Designing a minibinder against ribosomal protein L6

How can a helix cover greasy side chains when amides and charged groups lie among them? Burying nonpolar surface favors binding, but a polar group stripped of water needs a new partner. This site on 50S ribosomal protein L6 from Pseudomonadota poses that problem to a 65-residue minibinder of two helices joined by a loop. All structures and binding effects here are computed, not measured.

The target sequence is: MSRVAKKNIVIPSQVTFSCENQVLSVSNGAKKLTQPLHPSVELVQNEQGVSFRPSEKFGQSNWAMAGTTRALLANMITGVTDGFKVELQLVGVGYRAKLQGRKVVFTLGKSHPDNFELPDLVDVNIEKDVNITLTSVDKQLVGQVAAKMIALRVPDAYKGKGVRKVGVSLKLKEVKKK

The starting binder is: DILEILAELYFIVIILKQEAIEEYFREAEKNKGGSKEEVERLGKEIERLTELQEILKKLIKRLAQ

Structure prediction before any mutation:
């Protein structure tokens, strides 16, 4: 864990990175993300890129936080370059979703439709009224929005009717400890 | 130092929220549905962690000037 924090992160040429007033910032054109820098972590910029180490101002070496900070920066860079996505599918007769401006109107077998307002950083593409692709520069936000959409109609125990996350073979076998 | 404590909590919340989101997806995607009570519990936890994350981010920003 602590050794991972010492590895440099290469800043892609299209990405602008800065750290001012204890706030990490990455941008790529109009896409921008910021993240507070933990006071126990010091930024080191060198010829190969950016790395993090425990600050000498604290009496304890916090390599765990340095590693976490590195992972968050890597996600920010990926977010402003490639982006993050989650795919959902509506399963059930008559279930559909329609995009109306910045909201998604779900028909999920209830007496009335469910309206879901999209956060500014989350974009949606809906195909065939049942295939929803969520994208964002913010990894946690796209996951959070996906979870909230699934909550509108959690898949039932027998046929899985509801809002489902599309996965190749998800039964996620490995949990990455951080 | 209060700033260090807030920053530590903020980062812990980021990790816990990600773990809750991943567990939410695993539970909701169990074949033929997972525990509805567990999915609802995880959904509420994600909401609480999101609120806490925003509060901590705001406080850290104000204290760091």
């Amino acid at each position: 864990m602590s050794r991972v924090a010492k590895k440099n992160i290469v800043i892609p040429s299209q990405v602008t990175f800065s750290c001012e007033n204890q706030v990490l910032s990455v941008s790529n054109g109009a896409k921008k993300l910021t993240q507070p820098l933990h006071p126990s972590v010091e930024l080191v910029q060198n010829e190969q890129g950016v790395s993090f180490r425990p600050s000498e101002k604290f009496g304890q070496s916090n390599w765990a936080m340095a590693g976490t900070t590195r992972a968050l920066l890597a996600n920010m860079i990926t977010g402003v370059t490639d982006g993050f996505k989650v795919e959902l599918q509506l399963v059930g007769v008559g279930y559909r979703a329609k995009l109306q401006g910045r909201k998604v109107v779900f028909t999920l077998g209830k007496s009335h439709p469910d309206n879901f307002e999209l956060p500014d950083l989350v974009d949606v593409n809906i195909e065939k009224d049942v295939n929803i692709t969520l994208t964002s520069v913010d990894k946690q936000l796209v996951g959070q929005v996906a979870a909230k959409m699934i909550a509108l109609r959690v898949p039932d125990a027998y046929k899985g009717k509801g809002v489902r996350k599309v996965g190749v073979s998800l039964k996620l076998k490995e949990v990455k400890k951080k | 130092d209060i700033l260090e404590i807030l920053a530590e909590l903020y980062f812990i919340v980021i990790i816990l929220k990600q773990e809750a989101i991943e567990e939410y997806f695993r539970e909701a995607e169990k074949n033929k549905g997972g525990s509805k009570e567990e999915v609802e519990r995880l959904g509420k936890e994600i909401e609480r962690l999101t609120e806490l994350q925003e509060i901590l981010k705001k406080l850290i920003k104000r204290l760091a000037q």

Each mutant is made from, and compared with, the best design so far, called the incumbent. All swaps are in the binder.

Would you expect p.Glu29Arg, late in the first helix, to help this binder engage the target? No, it is predicted to hinder engagement. Glu29 rests against target Lys165, so arginine may bring two positive charges together. The mutant cannot be placed reliably on the target, which leaves that explanation uncertain. Glu29 stays.

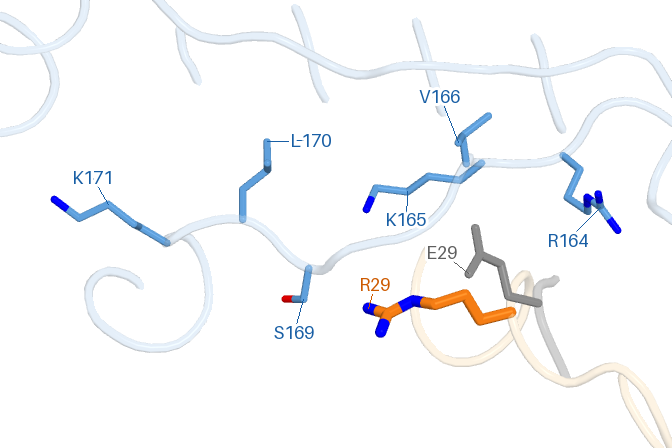
The p.Glu29Arg site, with the old side chain gray, the new one orange, and target residues including Arg164 and Lys165 blue. Each close-up shows one of several predicted models, with close polar atoms joined by dashes; a bond that most other predictions lack is treated as absent in the text.

Does p.Gln18Val, together with p.Gly33Ser, raise, lower or preserve binding? The pair lowers predicted binding and is dropped. In the first helix, Gln18 hydrogen-bonds to target Gln140, which a valine side chain cannot do. Gly33, in the loop, only grazes target Pro155, Asp156 and Ala157. A lost bond or a stiffer loop could be responsible, but the mutant yields no trustworthy model of the complex.

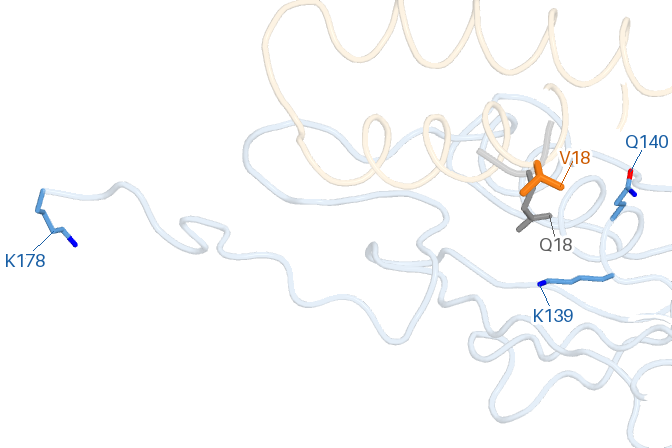
The p.Gln18Val site with target Lys139, Gln140 and Lys178.

Does a mutant carrying p.Ala7Ile and p.Ile14Met gain or lose affinity? It gains predicted affinity and becomes the incumbent. Both swaps lie in the first helix. Ala7 touches only target Pro39, whereas isoleucine also reaches Pro36. Met14 keeps the contact with target Leu72 and the backbone hydrogen bond to Gln140, and binder Glu4 gains a salt bridge to target Lys57. Covering more nonpolar proline surface plausibly helps, though neither swap can take the credit alone.

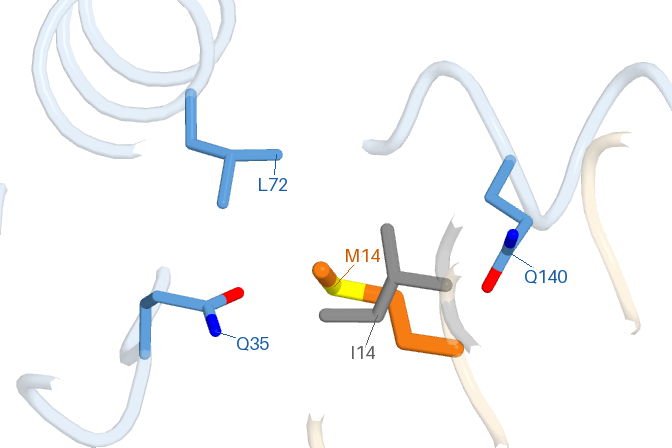
The p.Ile14Met site with target Gln35, Leu72 and Gln140.

How does p.Glu4Ile compare with the incumbent in affinity? It matches it closely in the prediction, and Glu4 stays. Near the start of the first helix, isoleucine still lies against target Pro39 but gives up the salt bridge to Lys57. That bridge seems to be worth little, as is common for charge pairs exposed to water.

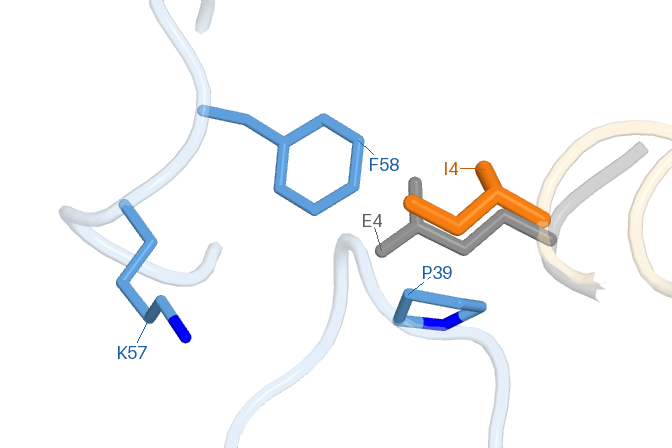
The p.Glu4Ile site with target Pro39, Lys57 and Phe58.

Would you expect p.Phe11Tyr to help the binder engage? Yes, it is predicted to help greatly, and it is carried forward. Phe11, in the first helix, nestles among target Pro36, Leu37, His38, Met65 and Leu72. Tyrosine keeps most of that packing and adds hydrogen bonds to Gln35 and the backbone of Pro36 and His38. Its hydroxyl apparently satisfies polar groups bordering a greasy patch. The gain comes despite binder Glu4 losing its salt bridge.

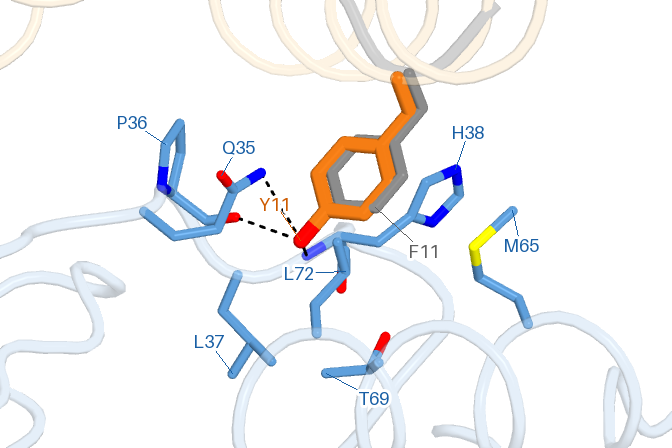
The p.Phe11Tyr site with target Gln35, Pro36, His38, Met65 and Leu72.

Does p.Lys17Arg, midway along the first helix, raise, lower or preserve binding? It lowers predicted binding sharply, so Lys17 stays. Lysine lies against target Gln140 and Gln144 and hydrogen-bonds to the latter. Arginine bonds to both but no longer packs against Gln144. Meanwhile, binder Tyr11 loses its packing with target Gln35 and its bond to the His38 backbone, and binder Glu29 loses a salt bridge to target Arg164. The bulkier group may shift the helix, outweighing the contacts gained.

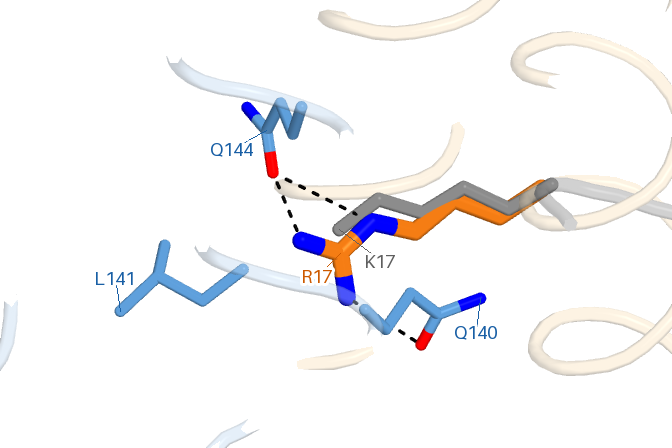
The p.Lys17Arg site with target Gln140, Leu141 and Gln144.

Is affinity gained or lost with p.Glu8Ile and p.Ile15Met, both in the first helix? The mutant loses predicted affinity and is set aside. Ile8 touches target Pro39 just as glutamate does, and Met15 only brushes Met65, where Ile15 has no lasting contact. Binder Tyr11 loses its packing with target Gln35, and binder Glu29 its bridge to Arg164. The new side chains seem to offer little in return.

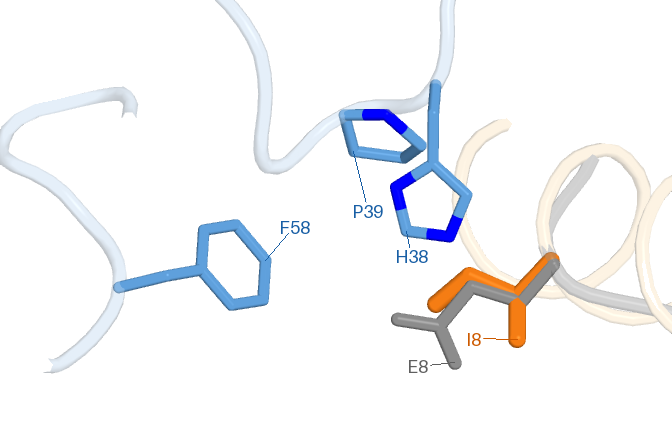
The p.Glu8Ile site with target His38, Pro39 and Phe58.

How does p.Glu8Ile combined with p.Lys17Arg compare with the incumbent? It falls far short in modelled affinity. Ile8 now reaches target Phe58 as well as Pro39, but Arg17 holds only Gln140, letting go of Gln144. Binder Tyr11 loses its hydrogen bond to the target backbone at His38, as does binder Tyr24 at Ala147 and Ala151. Arginine is the likelier cause, given its effect alone. Neither swap is kept.

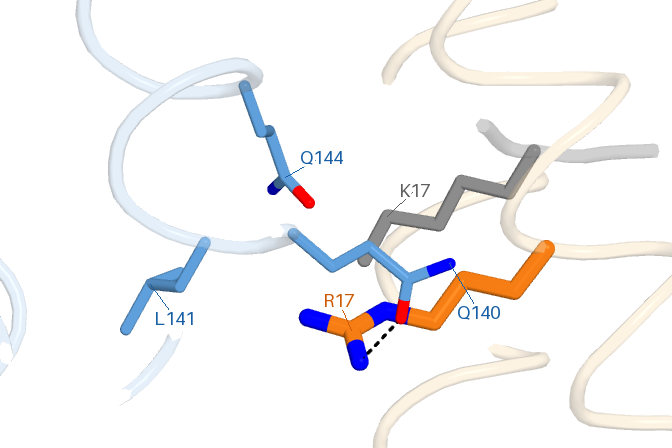
The p.Lys17Arg site in this double mutant, with target Gln140, Leu141 and Gln144.

Should p.Asn31Gly help the binder engage the target? No, predicted engagement seems unaffected, and Asn31 stays. This loop asparagine skims target Asp156 and Ala157, while glycine skims only Ala157. With such faint contact, there is probably little to lose.

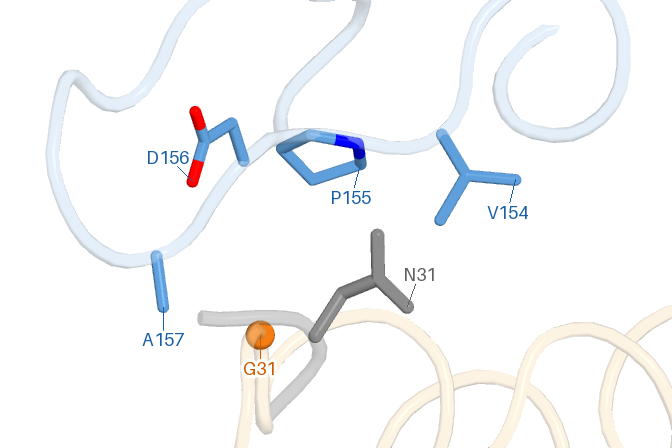
The p.Asn31Gly site with target Pro155, Asp156 and Ala157.

Do p.Tyr11Val and p.Phe25Tyr together raise, lower or preserve binding? They lower predicted binding severely and are discarded. Valine has neither the ring nor the hydroxyl of Tyr11. Farther along the helix, Phe25 sits against target Gly143, Ala146, Ala147, Ile150 and Lys165, a largely nonpolar surface where a hydroxyl might go unpaired. Either swap could hurt, and the mutant's position on the target is too uncertain to show new contacts.

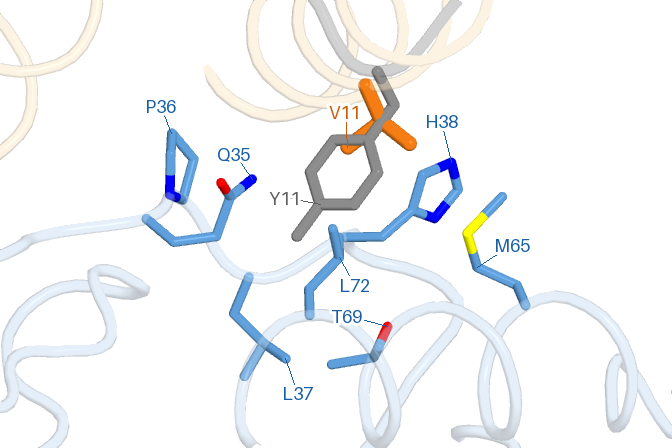
The p.Tyr11Val site with target Gln35, Pro36, His38, Met65 and Leu72.

Does the mutant with p.Ile7Met and p.Lys32Thr gain or lose affinity? It loses computed affinity, so the incumbent stands. Met7 keeps target Pro39 but trades Pro36 for Gln22, while loop position 32 grazes Ala157 either way. Binder Tyr11 loses its hydrogen bond to target Gln35, and binder Lys17 and Thr50 stop packing against Gln144. Branched isoleucine may fit the prolines better, although the loop swap could contribute.

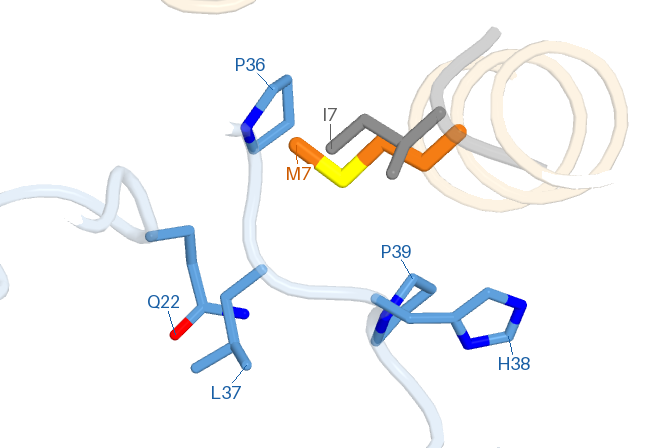
The p.Ile7Met site with target Gln22, Pro36 and Pro39.

How does p.Glu8Arg measure up to the incumbent? Its predicted affinity is about the same, and Glu8 stays. Arginine adds target His38 and Phe58 to the existing Pro39 contact, yet brings no clear benefit, which the contacts do not explain. This position appears to tolerate either charge.

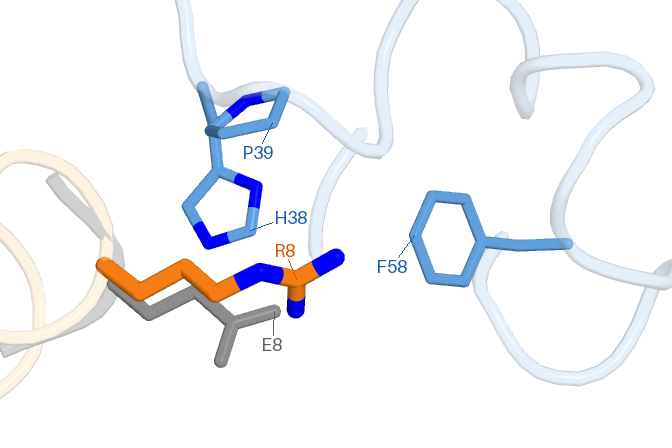
The p.Glu8Arg site with target His38, Pro39 and Phe58.

Would you expect p.Tyr24Leu with p.Lys32Gly to help engagement? Yes, the pair is predicted to help, and this mutant becomes the incumbent. Leu24, in the first helix, still covers target Ala147 and Ile150 but gives up tyrosine's hydrogen bonds to the backbone of Ala147 and Ala151. Binder Val39, in the second helix, now meets Ala151. Where Lys32 only brushes target Ala157, Gly32 forms a backbone-to-backbone hydrogen bond with Lys171. Glycine's flexibility may let the loop settle, offsetting losses elsewhere, but the two swaps' effects cannot be separated.

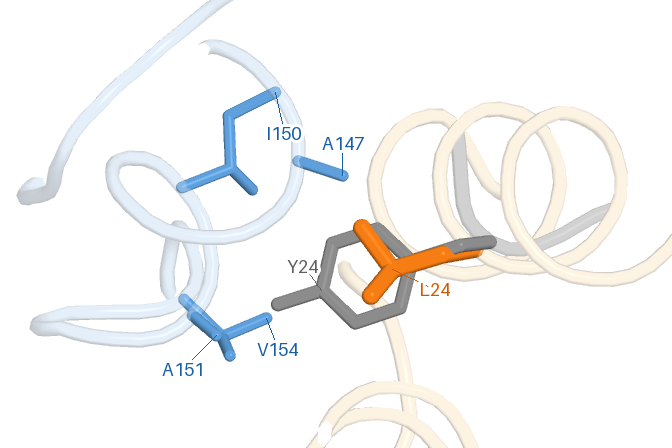
The p.Tyr24Leu site with target Ala147, Ile150, Ala151 and Val154.

Does p.Ile7Phe with p.Gln18Lys raise, lower or preserve binding? It lowers modelled binding greatly, and neither swap is kept. Phe7 holds target Pro36 but loses Pro39, and Lys18 hardly reaches Gln140, to which glutamine hydrogen-bonds. Binder Tyr11 also loses packing with target Gln35 and Pro36. An oversized ring, a missing amide or both could be responsible.

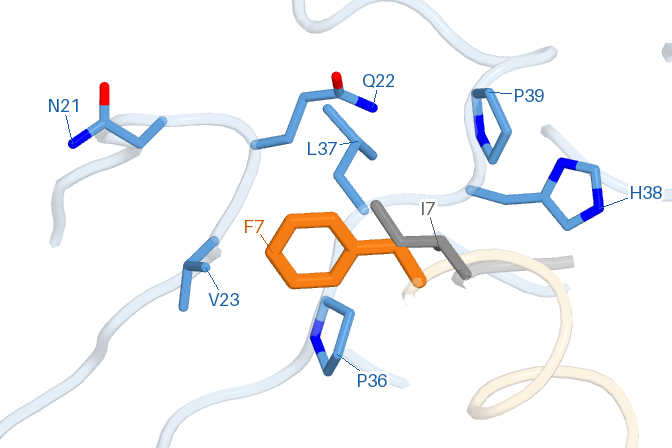
The p.Ile7Phe site with target Gln22, Pro36 and Pro39.

Is affinity gained or lost with p.Leu52Ile and p.Ala64Ser? Neither; predicted affinity is essentially conserved, and the incumbent stays. Both positions lie in the second helix and make no consistent target contact before or after, which probably explains the tolerance.

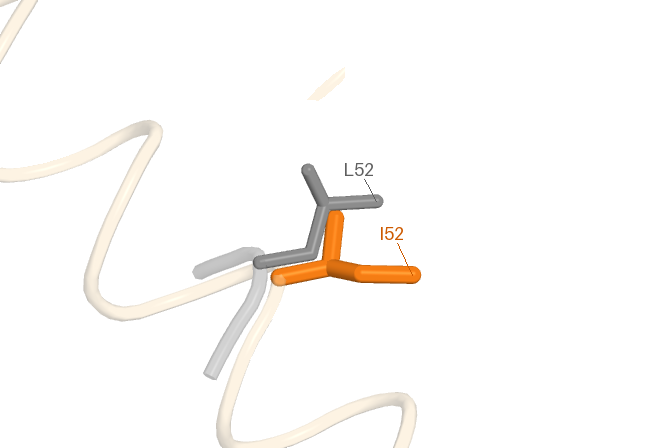
The p.Leu52Ile site, with no target residue near enough to draw.

The best design overall carries p.Ala7Ile, p.Phe11Tyr, p.Ile14Met, p.Tyr24Leu and p.Lys32Gly. It is predicted to bind far better than the starting binder, with a confidently modelled interface.

Its sequence is: DILEILIELYYIVMILKQEAIEELFREAEKNGGGSKEEVERLGKEIERLTELQEILKKLIKRLAQ

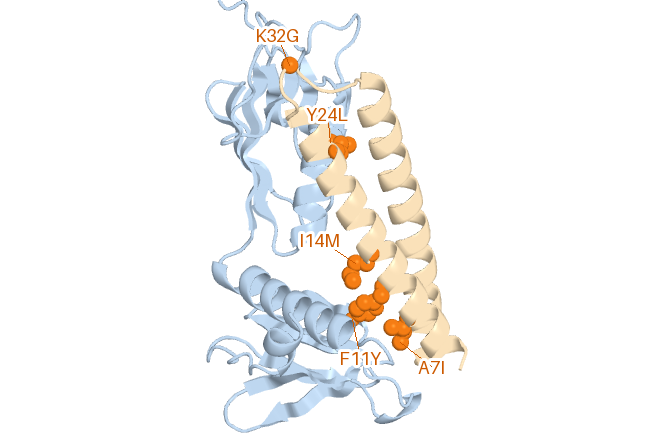
The final complex, with the target pale blue, the binder pale orange, and side chains that differ from the start as orange spheres.

What does this target want from a binder? The predictions favor one long helical face that mixes nonpolar packing with well-placed hydrogen bonds. The clearest preference is tyrosine at binder position 11, which packs against target Met65 and Leu72 while bonding to Gln35 and the Pro36 backbone. Paired swaps give weaker support to Ile7 across the target's prolines, Met14 on Leu72, Leu24 and Phe25 around Ala147 and Ile150, and glycine at loop position 32. Between the nonpolar patches, binder Lys17 and Gln18 supply partners for target Gln144 and Gln140.

The predictions disfavor arginine at binder positions 17 and 29 and, less certainly, replacing Gln18, shrinking Tyr11, or putting methionine or phenylalanine at position 7. Extra contacts around positions 4 and 8 appear to add little, so a new contact is best judged by what happens to the rest of the interface.